Q: What surface does this minibinder cover? Its target is a peptidoglycan recognition protein family protein from Flavobacteriaceae.

Target sequence: MKIRAKNIKYIVIHCTAGHKSAEKVQSYFLRPKYEGGRGWNTGGYHIIIEKDGSIKQMYPFEQITNGVRGFNSECIHISYVGGVDEKNVNIAKDTRTISQNKAIQKSIIDAITWLKQNGKDITEDLMILGHRDFSADQNRNNIIEPYERIKECPSFDAKADFNGVYGATGSIQTLPSNR

Starting binder: SLIEELKEFNKKLRVIEPGITEEMEKEFEKRRKQAIEYLEKNKISKKDYEEVKLLLKRGKKIYKESDGKDDDDQ

Predicted structure:
Amino acid sequence: MKIRAKNIKYIVIHCTAGHKSAEKVQSYFLRPKYEGGRGWNTGGYHIIIEKDGSIKQMYPFEQITNGVRGFNSECIHISYVGGVDEKNVNIAKDTRTISQNKAIQKSIIDAITWLKQNGKDITEDLMILGHRDFSADQNRNNIIEPYERIKECPSFDAKADFNGVYGATGSIQTLPSNR
Amino acid sequence: SLIEELKEFNKKLRVIEPGITEEMEKEFEKRRKQAIEYLEKNKISKKDYEEVKLLLKRGKKIYKESDGKDDDDQ
């Protein structure tokens, strides 16, 4: 518990890129591949936020989940249901409801509270990012330009909205690079 | 054209996330296979051949980044 909290560098905001409930998203992660699922032993997100703003804690923060390839041992993952057009899941869209946005903020505060309680100095090397901020920084200006972006998730600029708040000083850190 | 189709498909891949990728996973495999078959069966310019290879490589990277699970050791 203490070791994981001190290793956390990122609180990562995701969308589910769909409109199914948290239960169905979780089921898809765990369902065997021969039944059309991912066949994972652990889902992708610690928290999934329903369209009505309900917060569903899928895993305790001490457990590693599968939200960002190559970085998972350093991450807490918070996802909201949505992030795509209601009629066409192939179109990225900021679908956050007011209740969901408040739930994202509360979930960030809950994660920070857990980190502090478990010995993490959140002023040291903690960032609050979107999944899309894990793309390569090709022009080396510590900004992921739209043409460098590999992913659209979470379909809004979570770094701009949340990084460097709630006592975290992550805005003075360099963005992660793909491994 | 094949190049434009691959560009549009890579745009779709940037949107997907692990929680809903079942249909896109199937479509990714289908389009990758079709592009490879096209390259093997047709005479295209060296420039276009290299561009298709780069688009397939880019698409594979985008798809892997959508899959949040780390690679397992065997």

A: Mostly loops. The binder's first helix and following loop meet target N90 and I150 to C153, its third helix rests on I150, and its acidic tail reaches R38 and R69. Structures and binding effects here are all model predictions, with no assay behind them.

Q: Is it correct that binder mutation K61→Y outperforms the starting baseline?

A: Incorrect; it is predicted to underperform badly. K61 lies in the third helix against target I150. The variant has no reliable pose, so contacts cannot explain the drop.

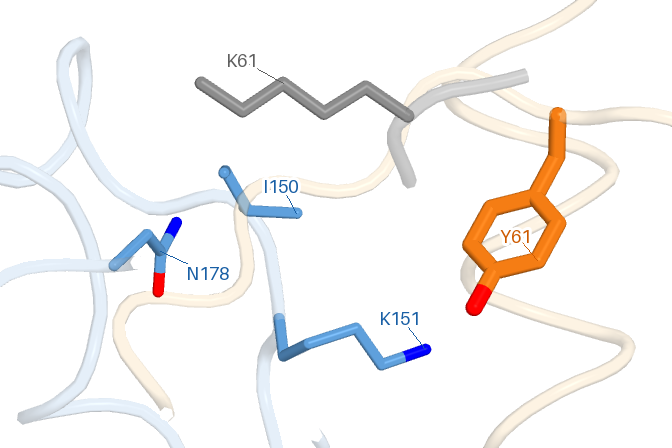
K61→Y overlaid on the earlier pose near target I150, K151 and N178, with the old side chain gray, the new orange and target residues blue. Throughout, dashed lines are the polar contacts of just the one model drawn; the discussion ignores those that don't recur across predictions.

Q: Does I16→H strengthen binding?

A: Yes, predicted binding strengthens. This loop position keeps its backbone hydrogen bond to target K151, while binder R14 loses its own. Histidine adds a hydrogen bond to target N90, which isoleucine's side chain cannot make, and that may explain the gain. This becomes the baseline.

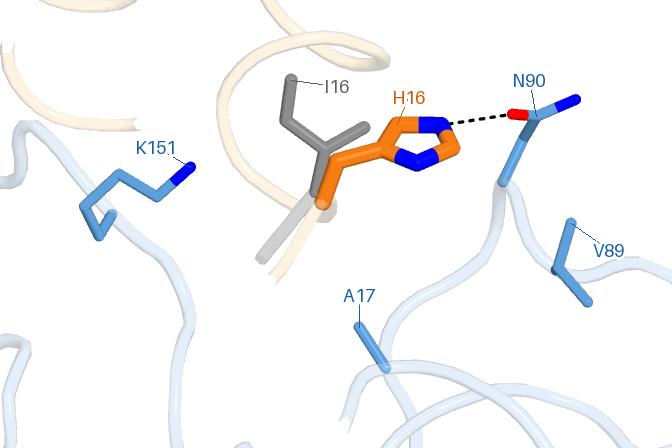
I16→H with target A17, V89, N90 and K151.

Q: I'm worried P18→V, K61→P and D67→N might wreck binding. Should I be?

A: Yes, binding is predicted to worsen sharply, with no dependable pose. In the baseline, P18 sits against target Y28, F29 and Y45, and D67 pairs with target R38. Asparagine removes that charge, and proline may disrupt the third helix, but the effects cannot be separated.

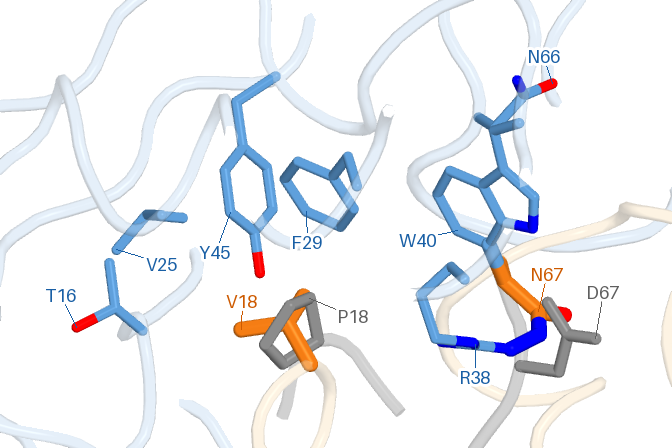
P18→V and D67→N with target F29, R38, W40 and Y45.

Q: Consider L13→E, V15→A and S66→D. Do they raise, lower or preserve binding?

A: They lower predicted binding greatly, leaving the pose uncertain. L13's backbone and S66 hydrogen-bond to target K151 in the baseline, and V15 touches target N90 and A92. Trimming valine or adding two acids could each be costly.

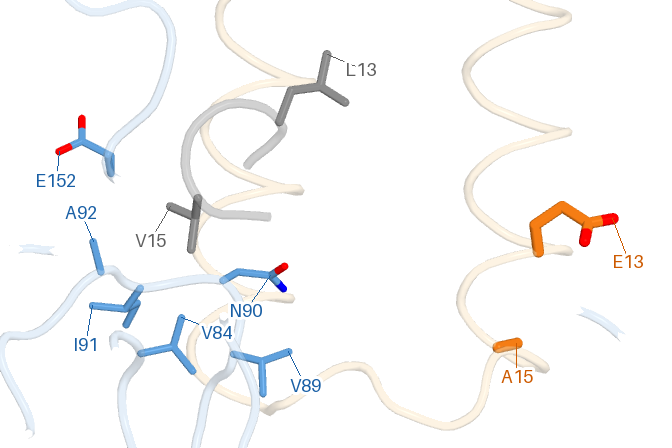
V15→A and L13→E overlaid on the earlier pose near target N90, A92 and E152.

Q: Is binding enhanced by R14→Y, S66→G and D70→S?

A: No, it is much diminished in the prediction, and no pose is trustworthy. Tyrosine cannot reproduce R14's salt bridge to target E152. Also at stake are S66's hydrogen bond to target K151 and D70's to target G70 and N72.

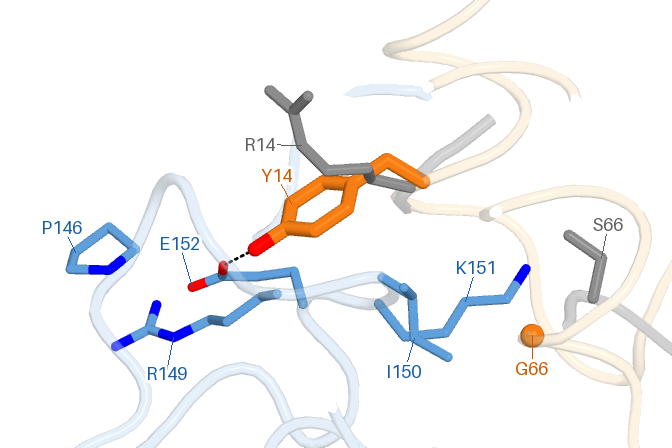
R14→Y and S66→G with target R149, I150, K151 and E152.

Q: Do R14→N and E65→Y favour binding or disfavour it?

A: They are predicted to disfavour it. Both original residues touch target I150, and R14 again loses the charge that pairs with E152. Without a credible pose, that explanation stays tentative.

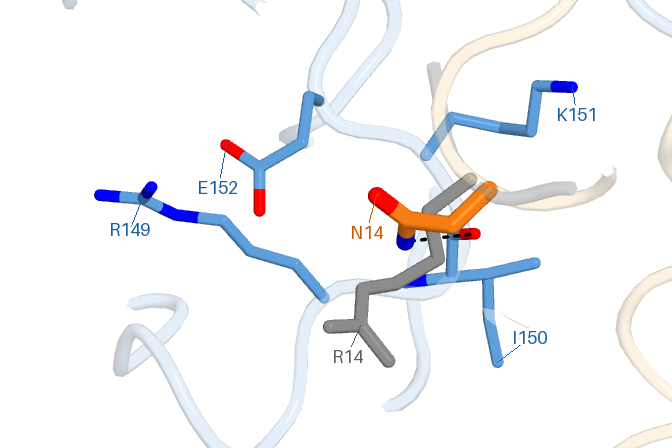
R14→N beside target R149 to E152.

Q: Is it correct that H16→R with R58→W outperforms the baseline?

A: Incorrect; predicted performance is on par. R16 trades the N90 hydrogen bond for bonds to the backbone of target A17 and V89. In the third helix, W58 replaces hydrogen bonds to the backbone of target Y147, E148 and R149 with packing on E148 and I150. These exchanges may balance, and the baseline stays.

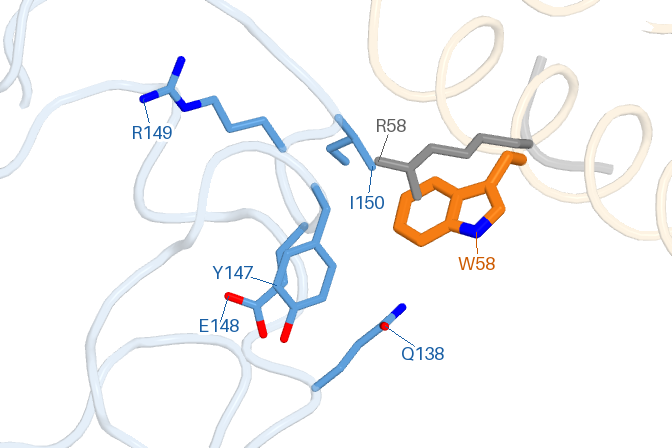
R58→W beside target Y147 to I150.

Q: Do P18→G, E40→K and K61→Y strengthen binding?

A: Yes, the model predicts stronger binding. Glycine gives up most of proline's contact with target Y28, F29 and Y45, position 40 has no lasting target contact, and Y61 rests on I150 as lysine did. Binder E65 gains a salt bridge to target R69, while the R14–E152 salt bridge and H16–N90 hydrogen bond disappear.

The contacts offer no clear explanation. K61→Y fared badly alone, so its surroundings apparently matter. All three enter the baseline.

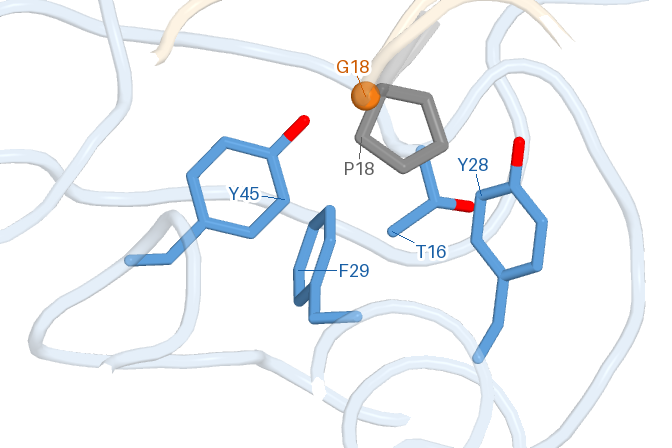
P18→G with target T16, Y28, F29 and Y45.

Q: Should I worry that N10→L and E65→N might wreck binding?

A: Yes, predicted binding worsens. Position 10, in the first helix, stays clear of the target. N65 keeps the I150 contact but loses the salt bridge to target R69, while binder R14 regains its bridge to E152. Either mutation could be responsible.

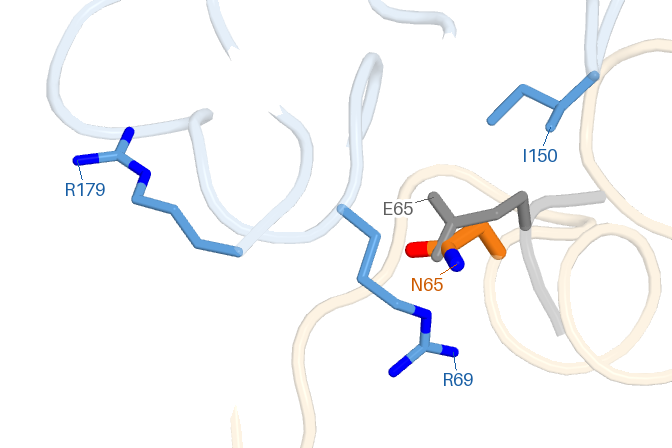
E65→N with target R69, I150 and R179.

Q: Consider D67→G. Does it raise, lower or preserve binding?

A: It lowers computed binding greatly. This tail aspartate forms a salt bridge with target R38, whereas glycine only grazes R38 and R69. The E65–R69 bridge goes too. As the sole mutation, it suggests that an acid here anchors the tail, although glycine's flexibility may also hurt.

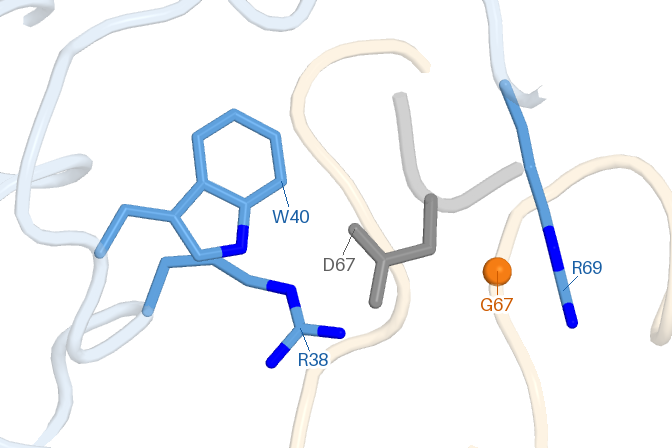
D67→G with target R38, W40 and R69.

Q: Is binding enhanced by K12→Y?

A: No, it is predicted to be severely diminished. K12 lies against target N90 from the first helix. A rigid ring may fit worse than a flexible lysine, but the pose is too uncertain to tell.

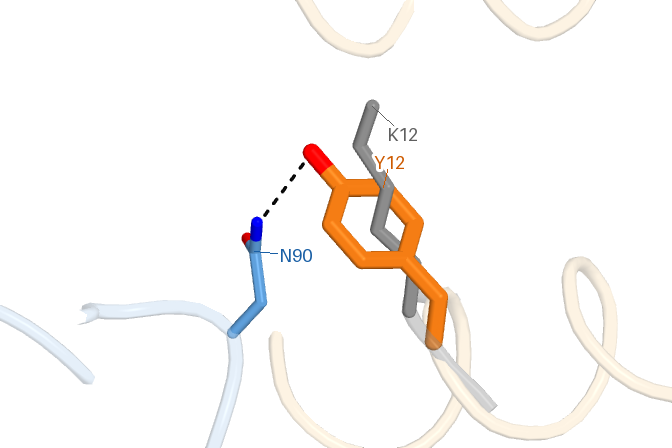
K12→Y beside target N90.

Q: Do I20→P and S66→F favour binding or disfavour it?

A: They disfavour it in the model. The backbone hydrogen bond at loop position 20 shifts from target R38 to Y28. F66 loses serine's hydrogen bond to target K151 and hardly touches it, so the extra bulk seems to buy little. Neither mutation is isolated.

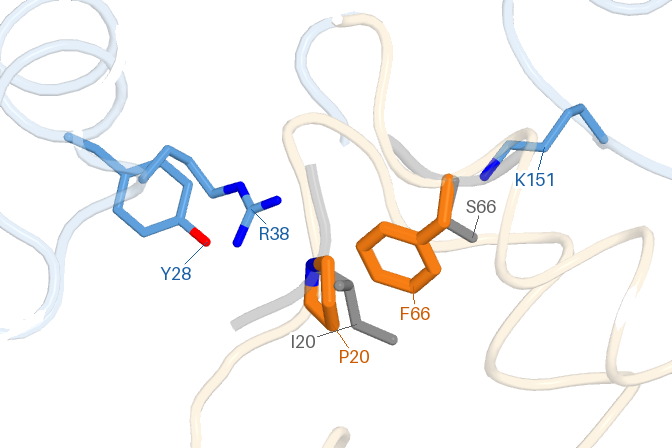
S66→F and I20→P with target Y28, R38 and K151.

Q: Is it correct that E8→S, F28→Y and E65→N outperform the baseline?

A: Incorrect; the prediction puts them on par. Binder positions 8 and 28 make no stable target contact. N65 again drops the R69 salt bridge, and S66 loses its K151 bond. Possibly compensating, binder R14 pairs with E152 and K64's backbone bonds to R69. The baseline is unchanged.

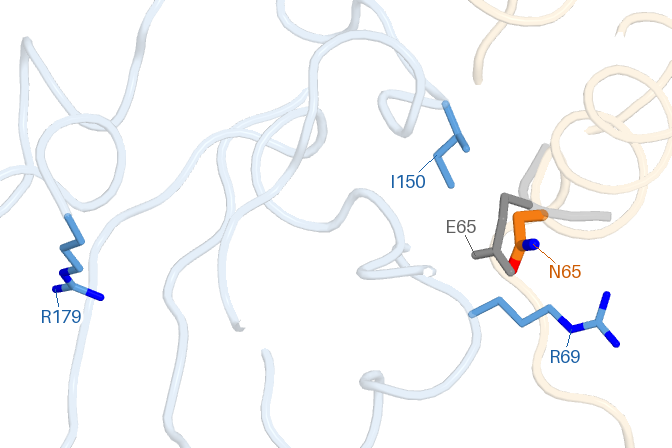
E65→N near target R69, I150 and R179.

Q: Do T21→P and R58→K strengthen binding?

A: Yes, binding is expected to strengthen. Loop position 21 loses a faint contact with target Y28, and K58 just brushes Y147, where arginine bonded to the backbone of E148 and R149. The gain may be indirect: binder H16 recovers its N90 bond and E17 gains a salt bridge to target K151, though L13, I20 and S66 lose hydrogen bonds. Both mutations join the baseline.

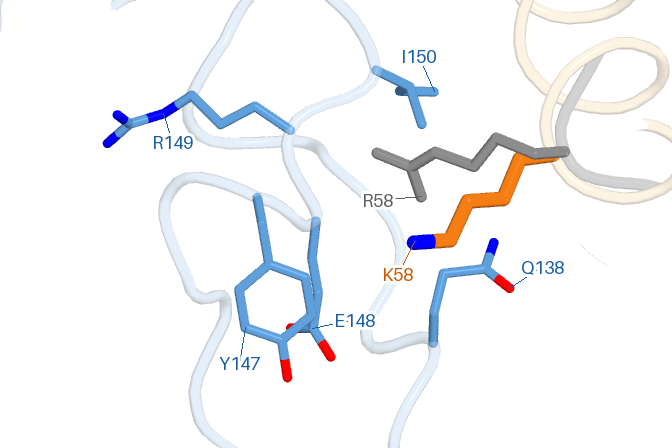
R58→K with target Y147, E148, R149 and I150.

Q: I'm worried N42→K might wreck binding. Should I be?

A: No, it seems to leave predicted binding alone. Neither side chain at this loop position engages the target. Binder Y61 and K69 pick up hydrogen bonds to target N178 and R69 without evident benefit, so the baseline stays.

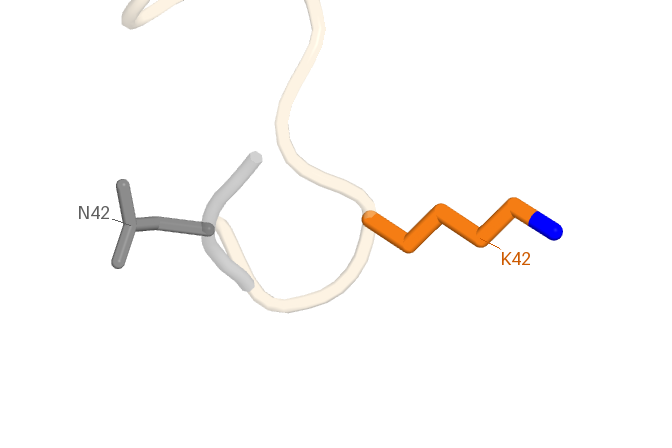
N42→K, with the old binder overlaid on the new pose.

Q: Consider G59→M with E65→N. Do they raise, lower or preserve binding?

A: They raise predicted binding. Position 59 has no persistent target contact, but methionine may steady the third helix better than glycine. N65 keeps I150 while giving up R69 and N178. Binder R14 and E17 gain packing on target R149 and Y45, and E25 loses its R38 salt bridge. E65→N has now accompanied a loss, a tie and a gain, so it cannot take the credit. Both are kept.

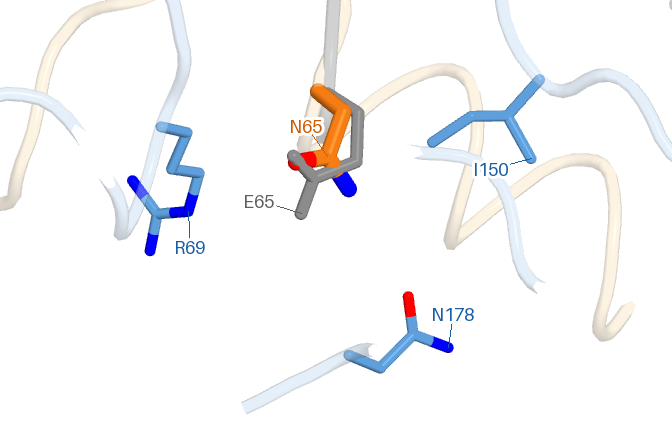
E65→N with target R69, I150 and N178.

Q: Which design is best overall?

A: That last one, predicted to bind far better than the start, with a confidently modelled interface. It carries I16→H, P18→G, T21→P, E40→K, R58→K, G59→M, K61→Y and E65→N.

Final binder: SLIEELKEFNKKLRVHEGGIPEEMEKEFEKRRKQAIEYLKKNKISKKDYEEVKLLLKKMKYIYKNSDGKDDDDQ

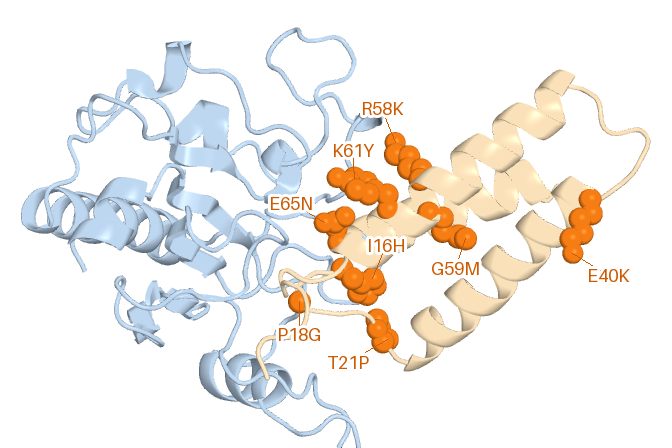
The final complex, with the target pale blue, the binder pale orange and side chains that differ from the start as orange spheres.

Q: What does this target want from a binder?

A: The predictions favour an acid at binder position 67 facing target R38, lysine at 12 beside N90, and a hydrogen-bonding side chain at 16, with histidine preferred over isoleucine. Binder R14 pairs with target E152 and V15 packs on N90 and A92, while Y61, I62 and N65 cover I150. Binder E17 bonds to target H14, Y45, H131 and K151, D70 to G70 and N72, and D71 pairs with R69, though none of these three is varied alone.

The clearest things to avoid are glycine at 67 and tyrosine at 12. Replacing R14 or S66 also accompanies predicted losses, always alongside other mutations. Y61 and N65 appear in both better and worse designs, so judge them in the sequence that will carry them.